Scientist: The target is the Halomonas protein FlhE, with this sequence: MKLRTALALVGMLVAADAHATGSWSQQVPGPLLTSPGRTVETLLSPPDAASLSGQLVTRVRWRFDHDSAPGGFEGSLCHQEACVEVIHPFGWTDALYGKPADRSLHFRFRRLSPQGPPIKIRYLQVIVDYR

The starting design is an 82-residue helical minibinder: HSLEEEIDELMFELQKYQDKFSKKQYRLYKYIWFNFMDYQLEKAKAKKGEEEEEEEEPALSKEELKQFKKYLKIMLKEVKEQ

Folding the sequences together gives this model.
């Protein structure tokens, strides 16, 4: 008797999320972007970095609010020197896969609009999945 | 698969089509993303102890999660046809 059903293939697809063994999250106030062209960094640290020794990032999710018109600023989300572009005020990335999960992340925001009031970034949040 | 894992997968897949979203699709997707992320953040505040009897008004009910899954499935079908 041969069980030729494709059980193994389905199992691998279902296990995609099984790679993460935990997550940490952080929320901080966002910056005020006042000066065109100036980069502002905002740090998000794991609440208990010591518990994460040896753990590796799998996925990162972010969100924030802002009051900018389209194209008024640019952003990136960085793990040390590895950065990913933040095009939308919410999203996910696996571009930091395998980085140490016990390190802080930081956003880099740069105001592009030459005119208008300061741009307020608010409720800056991340969820970092790790294995 | 848990319901939450299914919602995650749908949202991750839908992100690939974000450039194709209509205004209505973008607003709905953002609404779901923010509410589901709130739900996940509240669960991440889970402390020690599994005293689940405390039933602290979860941010989303199971019925709401099922509705999110339904909307996301419909949206995924729509963007693949656009």
């Amino acid at each position: 008797m041969k069980l030729r059903t494709a059980l193994a293939l389905v199992g691998m697809l279902v296990a995609a999320d099984a790679h993460a063994t935990g997550s940490w999250s952080q929320q901080v106030p966002g910056p005020l972007l006042t000066s065109p062209g100036r980069t502002v960094e905002t740090l998000l640290s794991p609440p208990d970095a010591a518990s994460l020794s040896g753990q590796l990032v799998t996925r990162v999710r972010w969100r924030f609010d802002h009051d900018s018109a389209p194209g008024g600023f640019e952003g990136s989300l960085c793990h040390q020197e590895a950065c990913v572009e933040v095009i939308h005020p919410f999203g996910w990335t696996d571009a930091l896969y395998g980085k140490p999960a016990d390190r802080s992340l930081h956003f880099r925001f740069r105001r592009l609009s030459p005119q208008g009031p300061p741009i307020k970034i608010r409720y800056l949040q991340v969820i970092v999945d790790y294995r | 698969h848990s319901l939450e894992e299914e919602i995650d997968e749908l949202m991750f897949e839908l992100q690939k089509y974000q450039d194709k979203f209509s205004k209505k699709q973008y607003r709905l997707y953002k609404y779901i993303w923010f509410n589901f992320m709130d739900y996940q953040l509240e669960k991440a505040k889970a402390k020690k102890g599994e005293e689940e009897e405390e039933e602290e008004e979860p941010a989303l009910s199971k019925e709401e999660l099922k509705q999110f899954k339904k909307y996301l499935k419909i949206m995924l079908k729509e963007v693949k046809e656009q």

Where does it sit?

Colleague: Its first two helices lie across the target's strands, meeting aromatic F90 and W92, positively charged R59, R61 and R63, and nonpolar I127. Every structure and binding effect we discuss is predicted by computation, not measured.

Scientist: With that design as the reference, what do the binder mutations Q15Y and W33Q do?

Colleague: They are predicted to be very harmful. Binder Q15 hydrogen-bonds to the backbone of target W92, while binder W33 covers target R61, F90, G91 and W92. Removing that broad ring may be costly, but the variant cannot be placed reliably, and neither mutation is isolated.

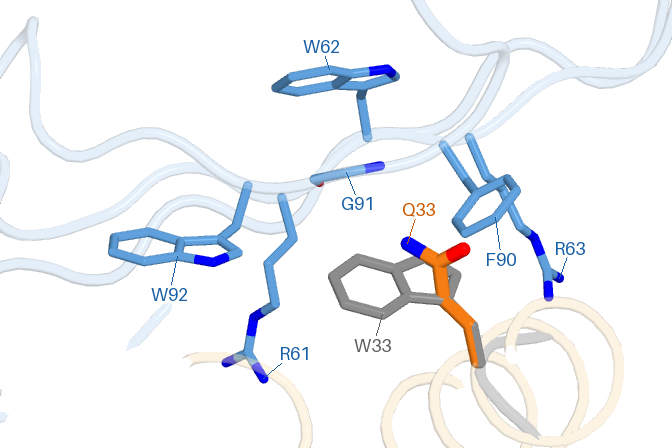
W33Q overlaid on the reference pose near target R61, F90 and W92, with the old side chain gray, the new orange and target residues blue. Each close-up shows one of several predicted models, with close polar atoms joined by dashes; a bond that most other predictions lack is treated as absent in the text.

Scientist: What about F12L with F34Y?

Colleague: That variant is less likely to bind, by the model. The smaller leucine keeps target W92 but loses R59 and R61. The tyrosine preserves the contacts with target R63 and F90 and adds a hydrogen bond to the F64 backbone, so I suspect the leucine.

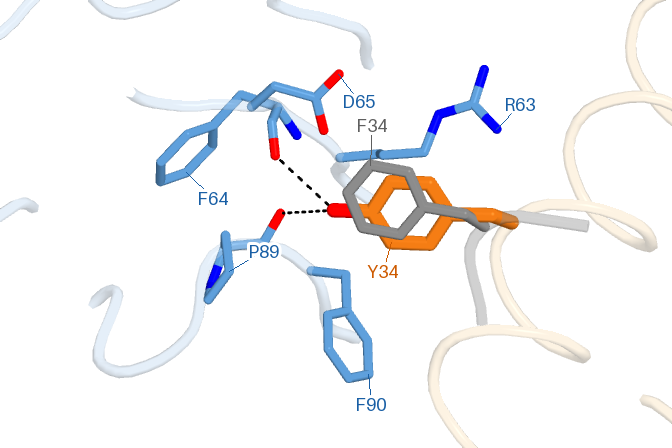
F34Y beside target R63, F64 and F90.

Scientist: And F34Y with E5K?

Colleague: Essentially no change is expected, so the reference stays. Binder position 5 exchanges a like-charge approach to target D17 for a faint touch on H19, and the tyrosine makes the same extra bond. That points further toward F12L as the previous variant's problem.

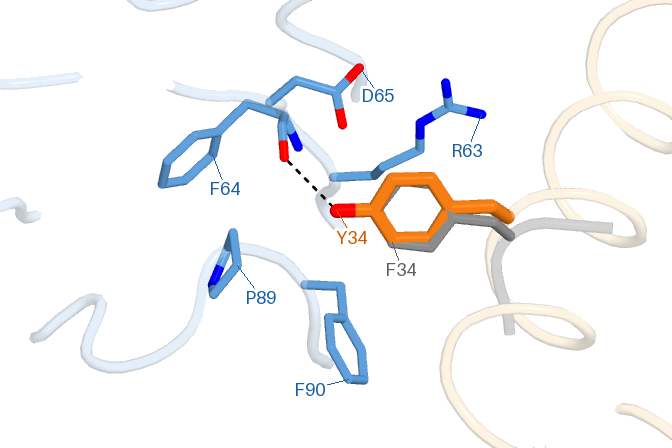
F34Y with the target's R63, F64 and F90.

Scientist: How do Q15D and K30W fare?

Colleague: They are expected to hurt badly. The original side chains lie against target W92 and F90, respectively. A carboxylate may suit that aromatic surface poorly, or tryptophan may crowd it, but there is no dependable pose to settle this.

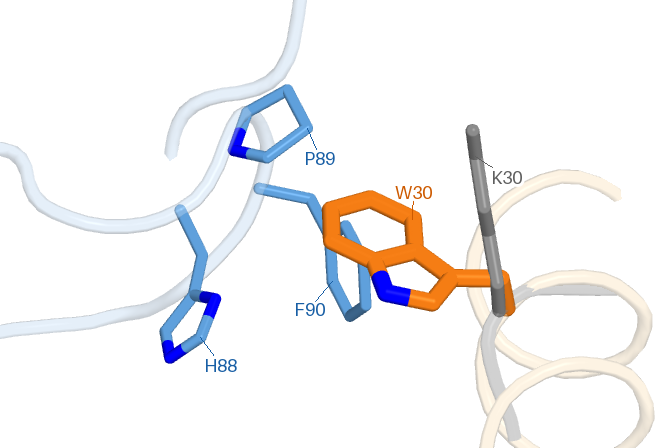
K30W overlaid on the reference pose near target H88, P89 and F90.

Scientist: Suppose we combine W33Q, L41I and K66E?

Colleague: The combination is predicted to be harmful. It removes the tryptophan over target F90 and W92 and reshapes the side chain meeting target I127; binder K66 has no steady partner. The new placement is too uncertain to explain the result.

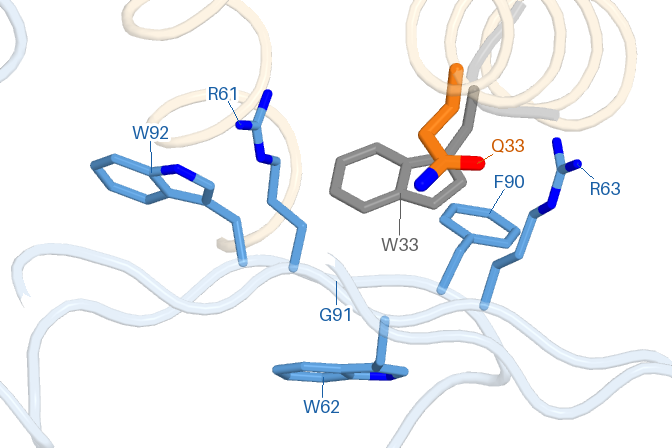
W33Q near target R61, F90 and W92.

Scientist: What of Q15M, E42A and K62E?

Colleague: By the model, they make binding less likely. Of these binder residues, only Q15 steadily touches the target, and methionine cannot reproduce an amide's hydrogen bond to target W92. That is a plausible cause, though the variant's pose is unresolved.

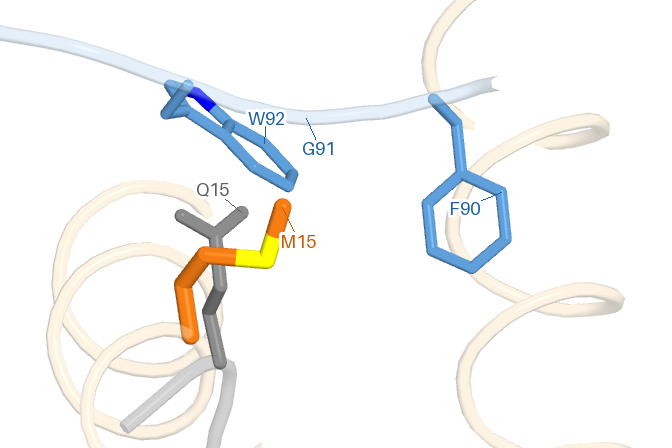
Q15M beside target F90, G91 and W92.

Scientist: What happens with Q18V, W33Q and A44I?

Colleague: This variant is far more likely to bind, by the model, and becomes the reference. Binder V18 keeps the contact with target H88. Binder Q33 gives up broad packing but retains target F90 and hydrogen-bonds to the W62 backbone. Where alanine only grazes target S25, binder I44 reaches target S23, S25 and I127. Elsewhere, binder M11 gains target W92, and binder F12 gains target T93 and D94. Since W33Q also appears in unfavorable variants, its value may depend on its companions, perhaps the isoleucine's added nonpolar surface.

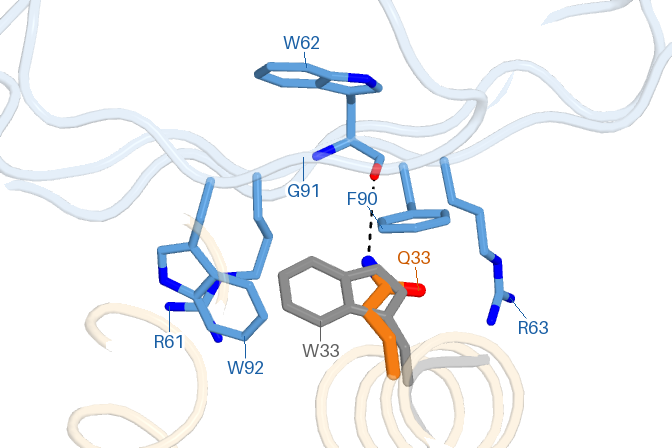
W33Q among target W62, F90 and W92.

Scientist: From there, what do L41I and K45E do?

Colleague: They are expected to help, and both carry forward. Binder I41 keeps the leucine's contact with target I127, which binder Q40 now also meets. Position 45, previously without a partner, brushes target S25. These modest changes suggest a snugger fit without showing which mutation matters.

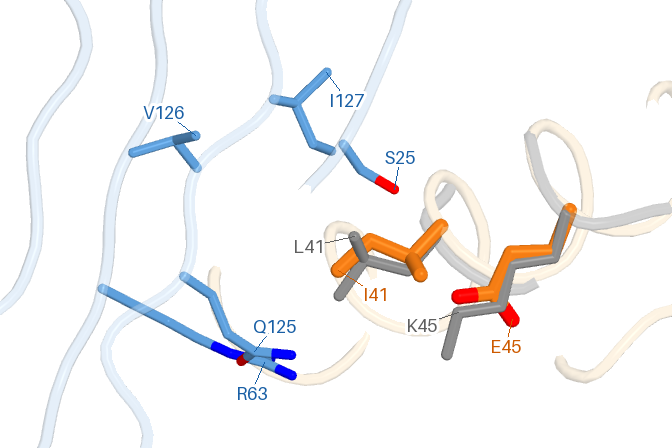
L41I and K45E near target S25, Q125 and I127.

Scientist: How about Q15K, Y26F and K48E?

Colleague: Those are predicted to be very harmful. In the reference, binder Q15 rests against target G91 and W92, binder Y26 against target H88 and F90, and binder K48 skims target P47. Burying a charge at position 15 could be costly, but no trustworthy pose emerges.

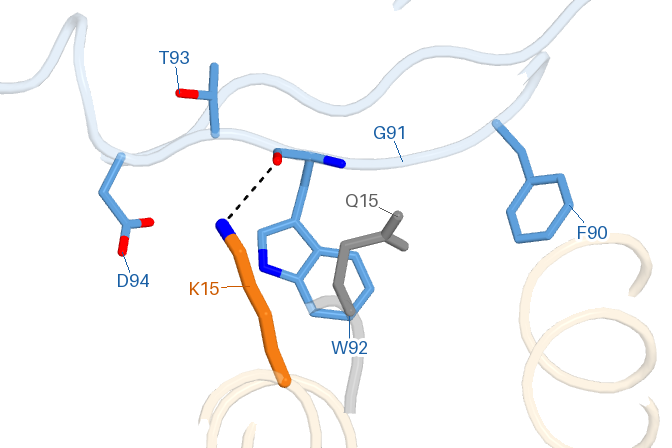
Q15K near target G91 and W92.

Scientist: And F12I, Q15H and F34I?

Colleague: Binding becomes much less likely, by the model. Binder position 12 loses target T93 and D94, position 34 loses target F90, and position 15 trades target G91 for F90. The salt bridge from binder E9 to target R59 also disappears. Added contacts at binder I41 apparently cannot make up for this.

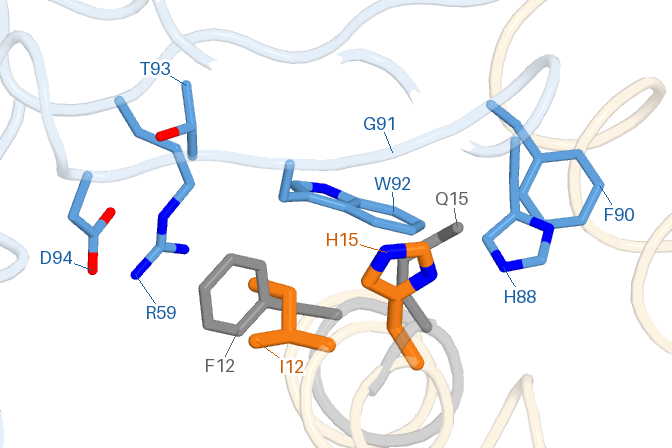
F12I and Q15H beside target R59, F90 and W92.

Scientist: What follows from E9D, F34Y and D38L?

Colleague: They are expected to hurt severely. Binder E9 and D38 form salt bridges with target R59 and R63, respectively. Shortening one acid and removing the other could disrupt both, and F34Y looks harmless in an earlier variant. Without a reliable pose, this remains inference.

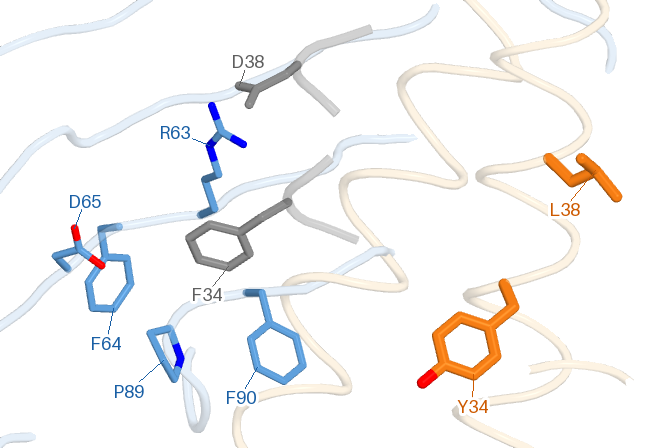
F34Y and D38L overlaid on the reference pose near target R63 and F90.

Scientist: What about F12W, D19I and I44E?

Colleague: This set is predicted to be highly harmful. It enlarges the ring fitted against target R59 and W92, removes a hydrogen bond to target H88, and puts a charge where isoleucine meets target I127. Any could contribute; the variant's own contacts are uncertain.

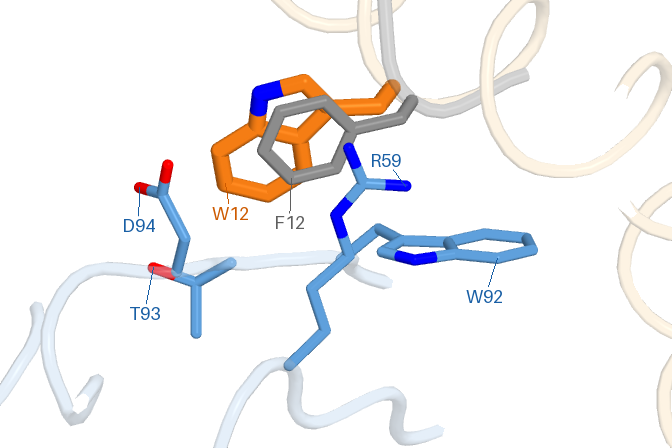
F12W overlaid on the reference pose near target R59, W92 and D94.

Scientist: How do Q15Y, F34A and K48R compare?

Colleague: They are predicted to be helpful, giving a new reference. Binder Y15 keeps target G91 and W92 while adding packing and a backbone hydrogen bond with F90. Binder A34 still touches target R63, but loses the hydrogen bond there and the F90 contact. Binder R48 settles against target P47, which the lysine only skims. Hydrogen bonds also appear from binder Y29 and D38 to target W92 and Q125, respectively. Tyrosine plausibly suits this aromatic patch, but it also accompanies W33Q in the unfavorable first variant, so context seems to matter.

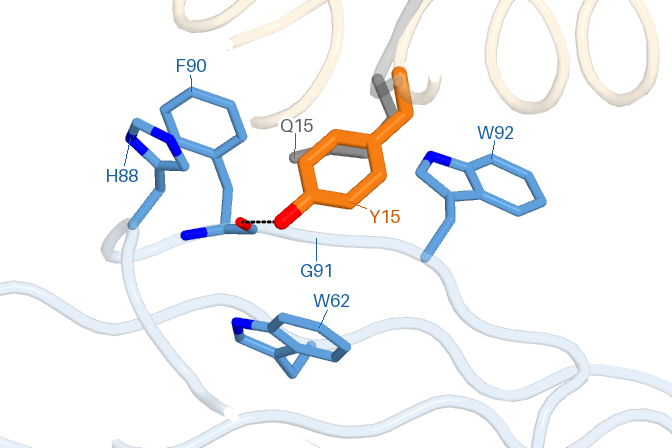
Q15Y beside target F90, G91 and W92.

Scientist: What do D8M, Y29F and Q40R do?

Colleague: They leave the design far less likely to bind, by the model. Target R61 loses its salt bridge with binder D8 and its hydrogen bond with binder Q40, while binder F29 lacks the hydroxyl that bonds to target W92. The binder adopts a different pose, suggesting that these polar links help position it.

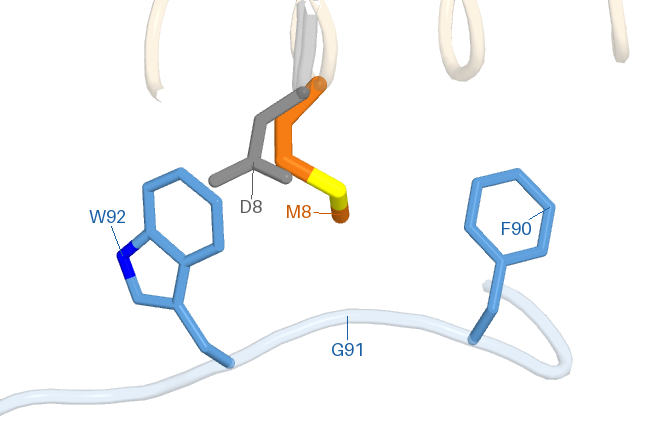
D8M near target F90, G91 and W92, with the old binder overlaid on the new pose.

Scientist: And D8M with F12D and D38N?

Colleague: These are expected to hurt greatly. Binder N38 keeps the bond to target Q125, but methionine again forfeits the bridge to target R61, and binder D12 retains only target W92. The pose shifts, and binder E9 and Y15 lose their salt bridge and hydrogen bond. Positions 8 and 12 are the likelier causes.

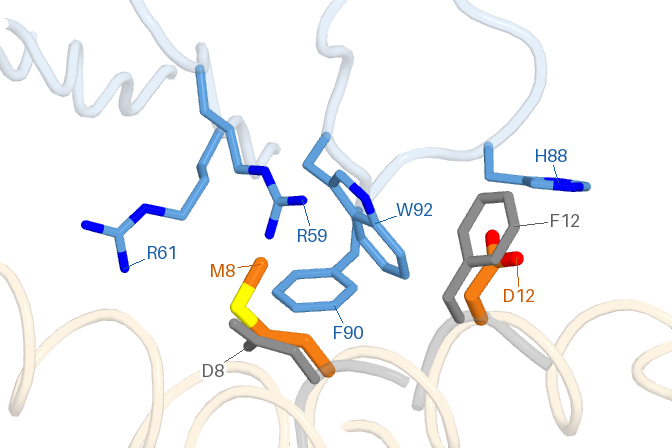
D8M and F12D near target R59, R61 and W92, with the old binder overlaid on the new pose.

Scientist: What about Y31K, D38N and Q40R?

Colleague: They are predicted to be harmless but no real gain, so the reference stands. Binder position 31 has no steady contact either way, and N38 preserves the bond to target Q125. Binder R40 replaces a hydrogen bond to target R61 with a like-charge approach, perhaps offset by a new salt bridge to target D129 and a hydrogen bond to target S23.

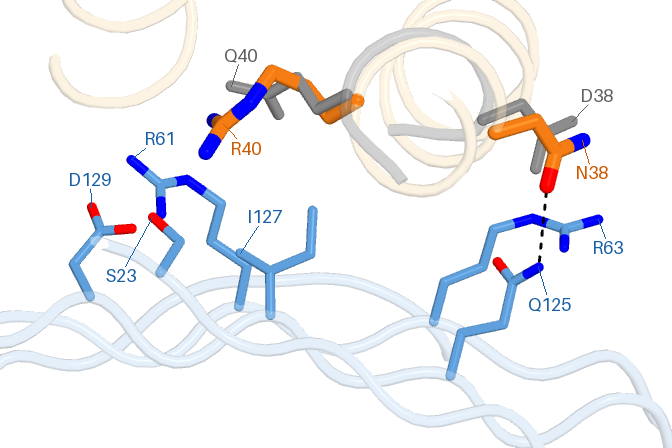
Q40R and D38N among target S23, R61, Q125 and D129.

Scientist: Which design comes out best overall?

Colleague: The one carrying Q15Y, Q18V, W33Q, F34A, L41I, A44I, K45E and K48R. By the model, it is far more likely to bind than the start, and its interface is confidently predicted. Its sequence is: HSLEEEIDELMFELYKYVDKFSKKQYRLYKYIQANFMDYQIEKIEAKRGEEEEEEEEPALSKEELKQFKKYLKIMLKEVKEQ

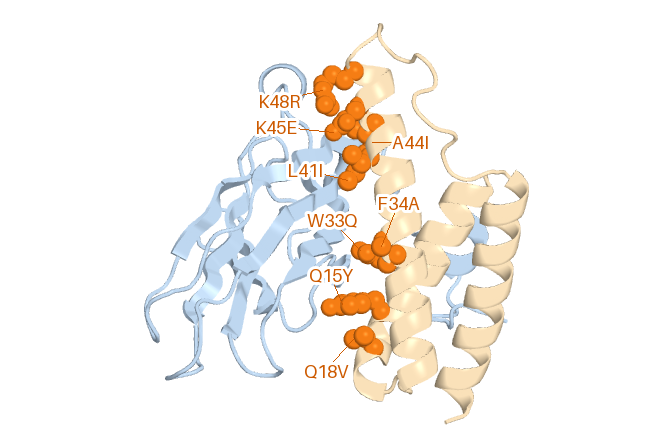
The whole final complex, with the target pale blue, the binder pale orange and side chains that differ from the start as orange spheres.

Scientist: So what does this target want from a binder?

Colleague: The predictions favor aromatic cover for target F90 and W92, supplied by binder F12, Y15, Y26 and Y29, with the tyrosines also making hydrogen bonds. They favor acids at binder positions 8 and 9, facing target R61 and R59, and nonpolar side chains around target I127, supplied by binder M37, I41 and I44. Between these patches, binder Q33, D38 and Q40 hydrogen-bond to the target's W62 backbone, Q125 and R61. Binder position 34 can be small, and asparagine at 38 and arginine at 40 appear tolerated together.

The predictions disfavor variants that replace binder F12, put a charge at 15 or 44, or remove the acid at 8. Because these mutations come in groups, each preference is an inference that may depend on the surrounding sequence.